Scientist: The target is a TIGR00288 family NYN domain-containing protein, or possibly one domain of it: MSFFKLRKTSKNIALFVDGPNMLRKEFDTDLDNIRKKLEEYGRVAQSIVFLNQYAPDKLIEAVTNQGFQPVIGMGGTKDDQTDVDVYMSVEAIEAVHNKNIGMIALATRDADFLPVVQTAKKHGKKVIIVGQNPGFSKGLQRAADIVIDITKPQINRYNRNSNYNKNRNTTRNNAVVFPKKNNTMNNKSKTDASKK

The starting nanobody, numbered sequentially along its chain, is: EVQLVESGGGLVQAGGSLRLSCAASGSISIIYLSRWYRQAPGKQRELVASINYKGGTGYVDSVKGRFTISRDNAENTLYLQMNSLKPEDTAVYYCWDFIYGDDFYSYWGQGTQVTVSS

The two are predicted to dock like this:
Amino acid sequence: MSFFKLRKTSKNIALFVDGPNMLRKEFDTDLDNIRKKLEEYGRVAQSIVFLNQYAPDKLIEAVTNQGFQPVIGMGGTKDDQTDVDVYMSVEAIEAVHNKNIGMIALATRDADFLPVVQTAKKHGKKVIIVGQNPGFSKGLQRAADIVIDITKPQINRYNRNSNYNKNRNTTRNNAVVFPKKNNTMNNKSKTDASKK
Amino acid sequence: EVQLVESGGGLVQAGGSLRLSCAASGSISIIYLSRWYRQAPGKQRELVASINYKGGTGYVDSVKGRFTISRDNAENTLYLQMNSLKPEDTAVYYCWDFIYGDDFYSYWGQGTQVTVSS
């Protein structure tokens, strides 16, 4: 019993979500989808979303209703996200030192978490980075053991907004000139992800 | 290894001021977050104030306007200036630092007593 429980806990995932970075209106991020994708790698034993002190009550409520623990940063201004980054780093490092956690999942695009990734790997933890374009740091992706890209399909976004006009124009359809988009949008976004 | 040493506690009359210091020594590259906590007799330890590495500060409501947290990065020393002290501020005050040296760790000081007499 005890030995079997210890092996099961090595698959435990601690999930930390950078709220200001990932939960922007233009992304329409689905927190439940993030947790579901992570469950393919292990059990999500804790799920925390970090928010700044200016987060609307409706956002805090939505995070809680999806089974995530909200953690509110203290201090700073609404233009300064440093407390979110630091509080998330503190909690992630505490999980790195937790023997019951085998994997650290960071949901962020921000390369400022590279020292956390490097520390986690030094202590024998697998690191999963969950991110999305635009702005998904290439350096962060290269440092991770597993990368989960949750960027919503480009075609669905464009079709929702301008489907009628583009489908009428055969040459603008780009099927003739470009055989297929082939998720090259993700590739172009990856080249933009290296800035801080 | 990092060691945190608090100083500056003591006995003070209500309305008075004290300045607490917490000196950090050892292998320190960046102090990412610093906090002061306090624990009154029979109560749980509570957060008082925080300061991040870019200088952003936060305070609990009971000390806003009276307490100021600051850090001297050249000397790796955390301060808490406590003005307009009240008997309710009586507690052991602890510093806490989240530090990158060779690795990330958090550290606690041993505490310094603050007693505010009526």

Colleague: All structures and outcomes here are computed, so real binding may differ.

Scientist: The first step is L33T in CDR1 with F98L in CDR3. Neither old residue has known contacts, since the starting design has no reliable pose. Does the variant gain or lose predicted affinity?

Colleague: It is predicted to lose affinity. Both side chains become smaller, but the pose remains uncertain, so contacts can't explain the loss.

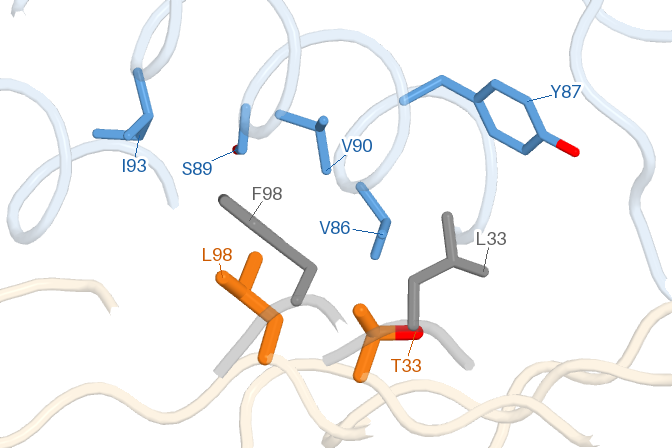
Binder substitutions L33T and F98L near target V86, Y87 and V90, with old side chains gray, new ones orange and target residues blue. Here and below, any dashes link polar atoms that lie close in one sampled model; only those that persist from model to model count as bonds in the text.

Scientist: I'm worried that D103N, F104W and Y105K, in CDR3 of the same unplaced design, might wreck predicted binding. Should I be?

Colleague: Yes, binding is predicted to worsen. Again there is no dependable pose to show why.

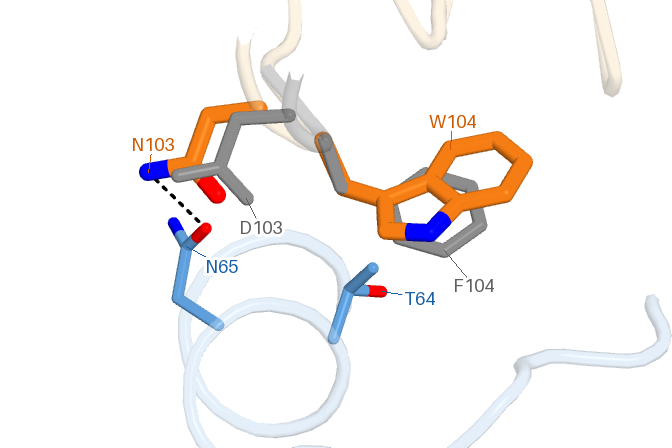
F104W and D103N near target T64 and N65, with the old binder overlaid on the new pose.

Scientist: Would G56D and G58L, replacing two CDR2 glycines with no known partners, be expected to raise or lower binding?

Colleague: Lower it, the prediction says. The nanobody still doesn't settle on a site, so the starting design stays the current lead.

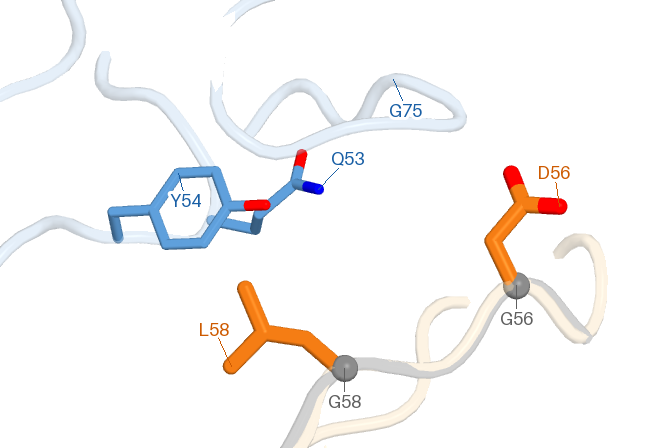
G58L and G56D near target Q53, Y54 and G75, with the old binder overlaid on the new pose.

Scientist: Would G56N in CDR2 with F104M in CDR3, also without established contacts, improve our hit?

Colleague: Yes, a large predicted improvement, and this becomes the current lead. A confident pose appears. Binder N56 hydrogen-bonds to target D80. Binder M104 rests against target I93, P115, V116 and T119, and its backbone hydrogen-bonds to target H97. Flexible methionine may fit that mostly nonpolar patch better than a rigid ring, though the two substitutions share the credit.

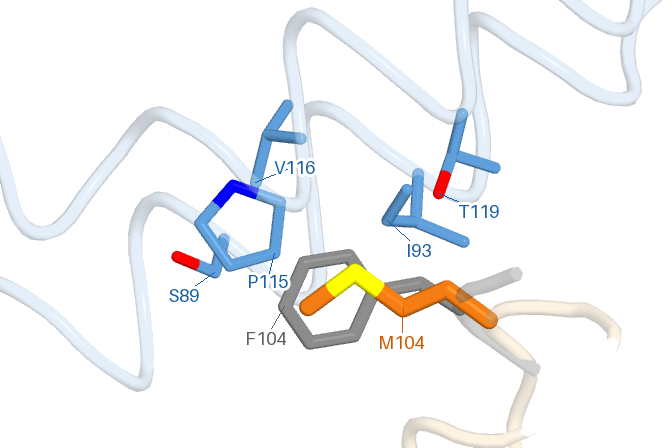
F104M near target I93, P115, V116 and T119, with the old binder overlaid on the new pose.

Scientist: Next are G58W, Y100R and Y105R. Binder G58 has no stable contact, Y100 touches target P115 and hydrogen-bonds to Q118, and Y105 lies against target H97. Is modelled affinity gained or lost?

Colleague: Gained, in the prediction, and all three are carried forward. Binder R100 keeps the P115 contact without the Q118 bond, while W58 has no steady partner. Binder R105 both packs against and hydrogen-bonds to target H97. Arginine's long chain and polar tip may suit that histidine, but its contribution isn't isolated.

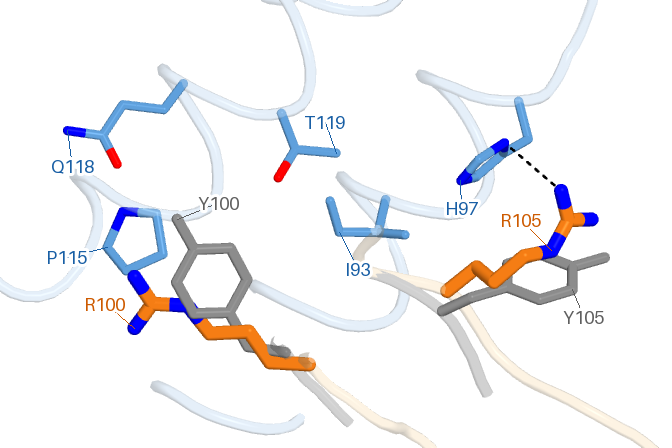
Y100R and Y105R near target H97, P115 and Q118.

Scientist: Should I worry about Y32N with Y53F? In CDR1, Y32 only grazes target V86, while Y53 in CDR2 rests on target T82 and V86.

Colleague: Yes, predicted binding is far worse. The pose moves and neither new residue keeps a steady contact. One or both tyrosines may help position the loops.

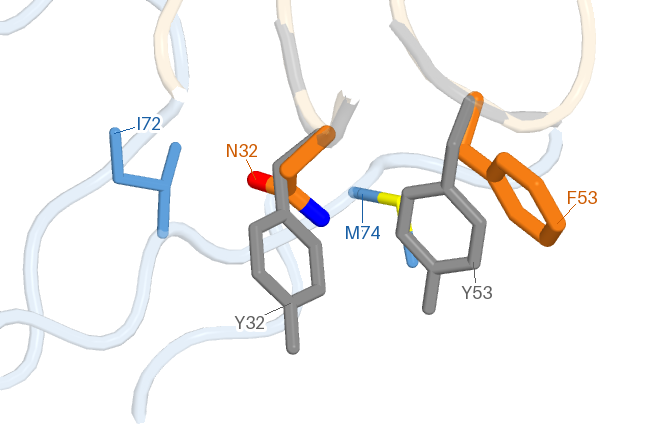
Y53F and Y32N near target I72 and M74, with the old binder overlaid on the new pose.

Scientist: Would Y32N with M104E and R105W be predicted to raise or lower binding? Binder Y32 brushes target V86, M104 fills the patch around target I93, and R105 bonds to target H97.

Colleague: They are expected to lower it sharply, and no reliable pose remains. A charged glutamate would be costly to bury in that patch, although Y32N also appears in the previous setback.

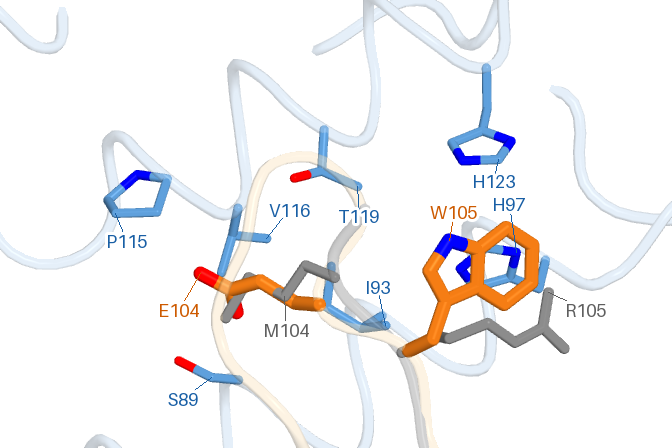
M104E and R105W near target I93, H97 and V116, with the variant overlaid on the earlier pose.

Scientist: Would R100Y with D103L improve our hit? Binder R100 touches target P115, and D103 hydrogen-bonds to target H123.

Colleague: No, a large predicted setback, with the pose again uncertain. Tyrosine at 100 is compatible with an earlier confident pose, so I suspect D103L more: leucine's side chain can't form that hydrogen bond.

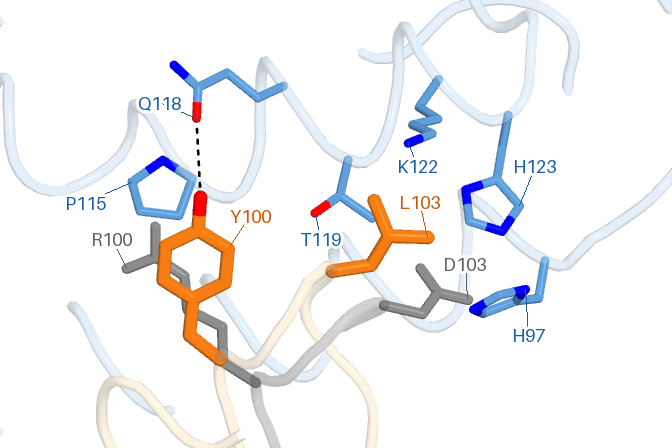
D103L and R100Y near target P115, K122 and H123.

Scientist: Is L33V with N52R expected to gain or lose affinity? Binder L33 sits against target V86 and Y87, and N52 in CDR2 hydrogen-bonds to target D83.

Colleague: It loses a great deal of predicted affinity. Binder R52 forms a salt bridge with target D83 and bonds to the T82 backbone. However, the shorter V33 loses target Y87, and binder Y53 comes off target T82 and V86. Arginine may crowd its neighbors, costing more than the salt bridge returns.

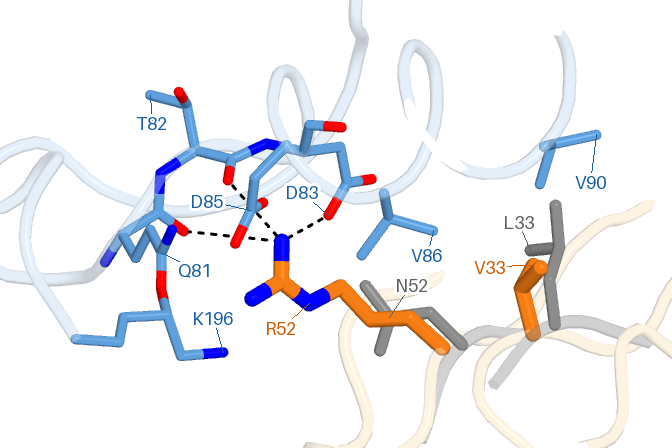
N52R and L33V near target T82, D83 and V86.

Scientist: Might Y32Q with T57F wreck predicted binding? Binder Y32 skims target V86, and T57 in CDR2 has no regular partner.

Colleague: Yes, modelled binding falls steeply and the pose shifts. Binder Q32 still skims target V86, and F57 just reaches target G75. Such light contacts don't explain the drop.

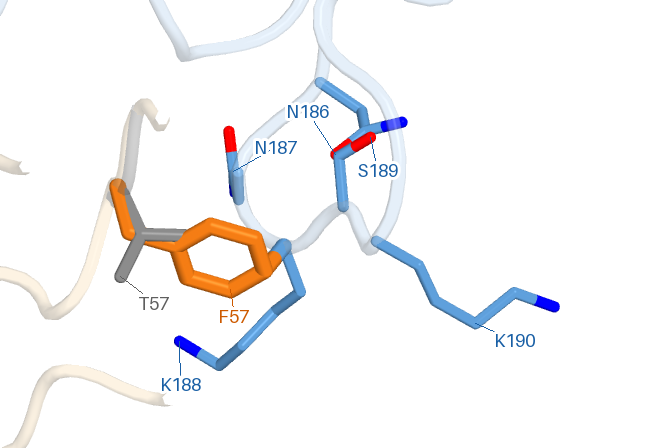
T57F near target N186 to K190, with the old binder overlaid on the new pose.

Scientist: Would N52S with Y59W be expected to raise or lower binding? Binder N52 bonds to target D83, while Y59 has no lasting contact.

Colleague: Raise it, according to the prediction, making this the current lead. Binder S52 keeps the D83 bond, and W59 has no steady contact either. Binder Y53 and K54 stop packing on target T82, but K54 gains a hydrogen bond to its backbone and a salt bridge with target D85. Binder N56 gains a bond to target D83. The smaller serine may let CDR2 settle against this acidic stretch, though W59 could contribute indirectly.

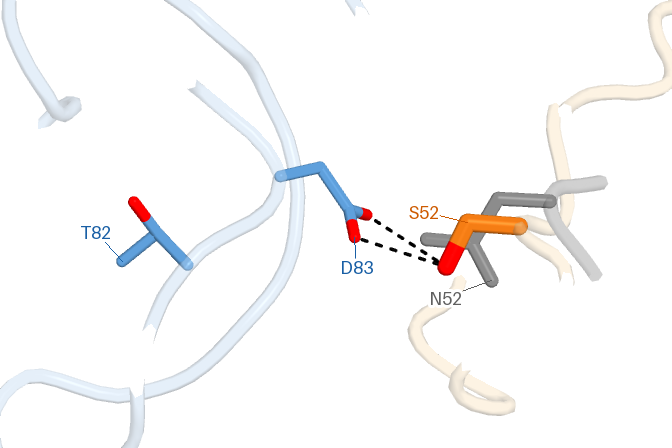
N52S near target T82 and D83.

Scientist: Would S52Y with R105L improve our hit? Binder S52 bonds to target D83, and R105 now simply leans on target H97.

Colleague: No, a major predicted setback. Binder L105 still touches H97, and Y52 packs against target D83 and V86. But the pose shifts, and the bonds just gained by binder K54 and N56 vanish. As with arginine, bulk at 52 seems to disturb the loop.

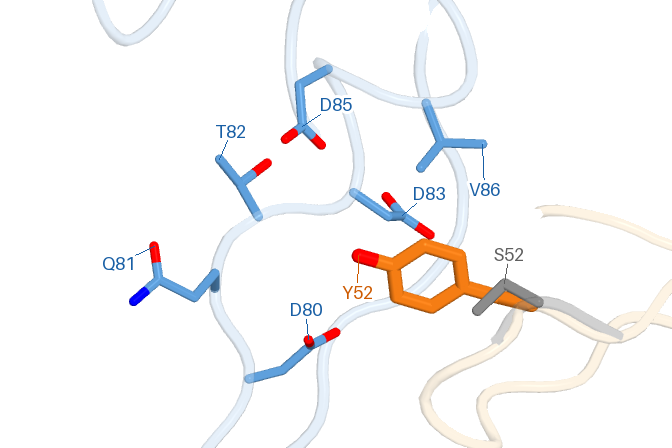
S52Y near target D83, D85 and V86, with the old binder overlaid on the new pose.

Scientist: Does Y32H with F98L gain or lose computed affinity? Binder Y32 lightly touches target V86 and P115, and F98 covers target S89, V90 and I93.

Colleague: It is expected to lose affinity, even though binder R105 regains its bond to target H97. Binder H32 brushes only V86, while L98 keeps all three partners. Leucine may cover that helix less fully than phenylalanine, but the contacts don't settle the cause.

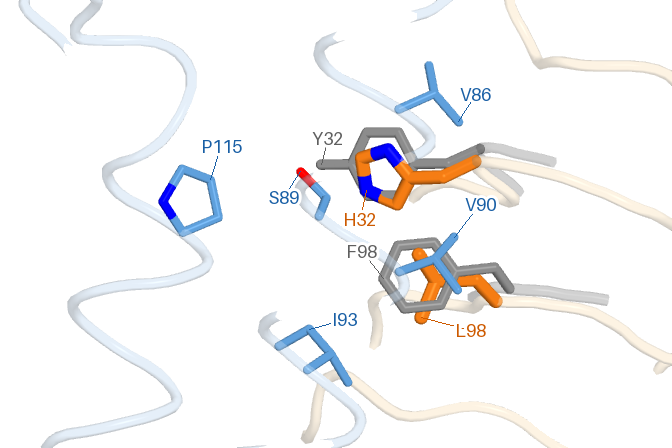
F98L and Y32H near target V86, V90 and I93.

Scientist: Should K54S, N56L and R100L worry me? Binder K54 bonds to target T82 and D85, N56 lies along target G75 and G76 and bonds to D83, and R100 touches target P115.

Colleague: Yes, binding is predicted to worsen greatly. Binder S54 bonds to target D83, L56 packs against target M74, G75 and D83, and L100 keeps P115. The D85 salt bridge and position 56's hydrogen bond are gone, which suggests that nonpolar packing is a poor replacement on this acidic surface.

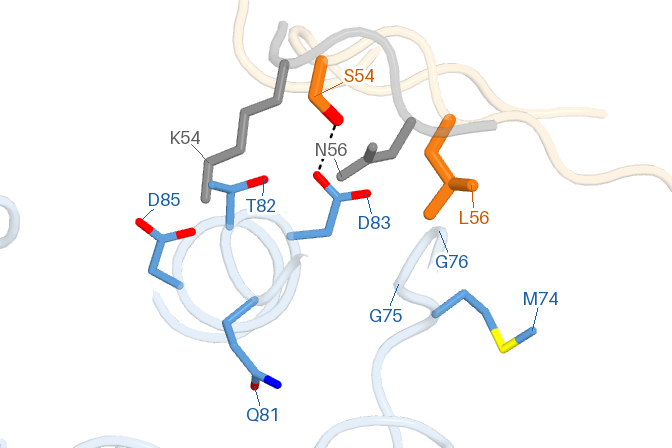
N56L and K54S near target G75, D83 and D85.

Scientist: Would S50K with R105K be predicted to raise or lower binding? Binder S50 in CDR2 just reaches target Y87, and R105 rests on target H97.

Colleague: They are expected to lower it a lot, with no trustworthy pose left. R105K preserves the charge, so I lean toward a long lysine not fitting at 50, but neither is tested alone.

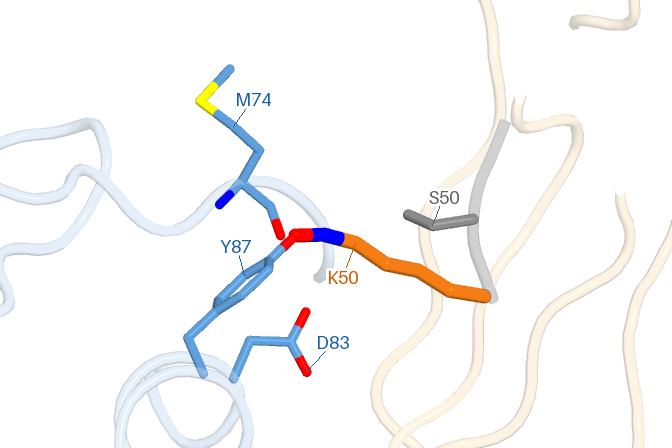
S50K near target M74, D83 and Y87.

Scientist: Would Y32H with W96R improve our hit? Binder Y32 grazes target V86 and P115, and W96 in CDR3 sits on target V90.

Colleague: No, a large computed setback. Binder H32 packs on target V86, and salt bridges link binder R96 to target E94 and binder D103 to target K122. Yet the pose moves, binder F98 leaves target S89 and I93, and D103 loses target H123. The new charge pairs apparently can't replace the aromatic packing.

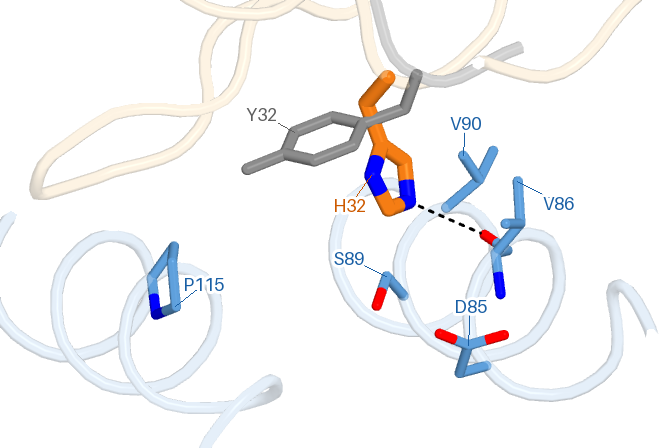
Y32H near target V86, V90 and P115.

Scientist: Is predicted affinity gained or lost with Y32K, L33R and S106T? Binder Y32 brushes target V86 and P115, L33 contacts target V86 and Y87, and S106 in CDR3 hydrogen-bonds to target E94.

Colleague: Much is predicted to be lost, and the pose shifts. Binder K32 grazes V86, R33 keeps its packing and adds a salt bridge to target D83, and T106 touches E94 without the hydrogen bond. That missing bond, or two new charges beside nonpolar V86, may be responsible.

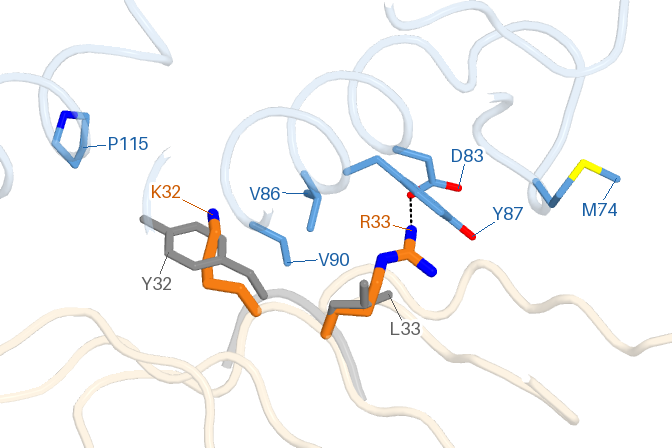
L33R and Y32K near target D83, V86 and Y87.

Scientist: Might N56E, W58G and R105K wreck modelled binding? Binder N56 touches target G75 and G76 and bonds to D83, W58 now rests on target M74, and R105 on target H97.

Colleague: Yes, predicted binding is much weaker. Binder K105 keeps H97, but G58 loses M74 and only skims target G75 and G76. Binder E56 bonds to the target D83 backbone, yet brings its negative charge close to D80 and D83. Binder T57 gains a backbone bond to target G76, while K54 loses its T82 and D85 bonds. Repulsion and the missing tryptophan probably both matter.

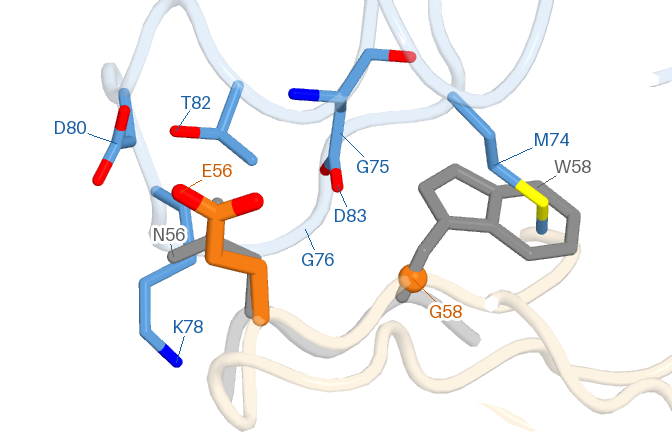
N56E and W58G near target M74, D80 and D83.

Scientist: Which design is best overall?

Colleague: The one carrying N52S, G56N, G58W, Y59W, Y100R, F104M and Y105R. It has a confident modelled interface and far better predicted binding than the start: EVQLVESGGGLVQAGGSLRLSCAASGSISIIYLSRWYRQAPGKQRELVASISYKGNTWWVDSVKGRFTISRDNAENTLYLQMNSLKPEDTAVYYCWDFIRGDDMRSYWGQGTQVTVSS

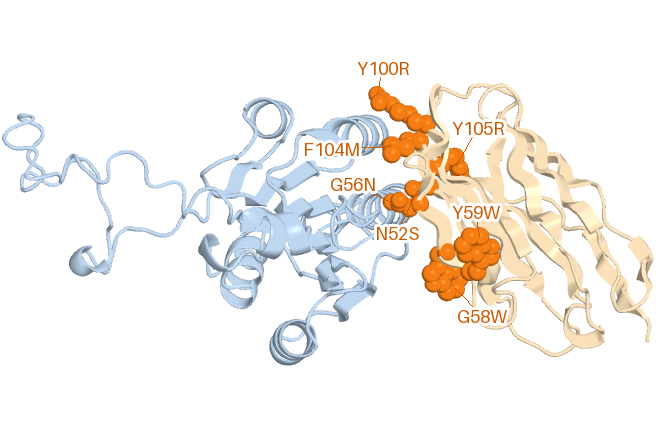
The final complex, target pale blue and binder pale orange, with side chains that differ from the start as orange spheres.

Scientist: So what does this target want from a binder?

Colleague: The predictions favor polar partners for its acidic stretch and nonpolar ones for its helices, though combined substitutions leave individual roles inferred. Around target D83 and D85, they favor a small hydrogen-bonding serine at binder 52, a positive lysine at 54 and a neutral asparagine at 56, with W58 covering target M74.

Binder L33, Y53, W96 and F98 supply nonpolar packing along target V86 to I93, and flexible M104 fills the patch between target I93 and V116. Around these, binder R100 meets target P115, R105 meets H97, and D103 and S106 hydrogen-bond to target H123 and E94.

The predictions argue against bulk at binder 50 or 52, negative charge at 56 or 104, and trading packing for salt bridges. Binder Y32 also looks worth keeping despite its light contact, since every variant replacing it fares worse.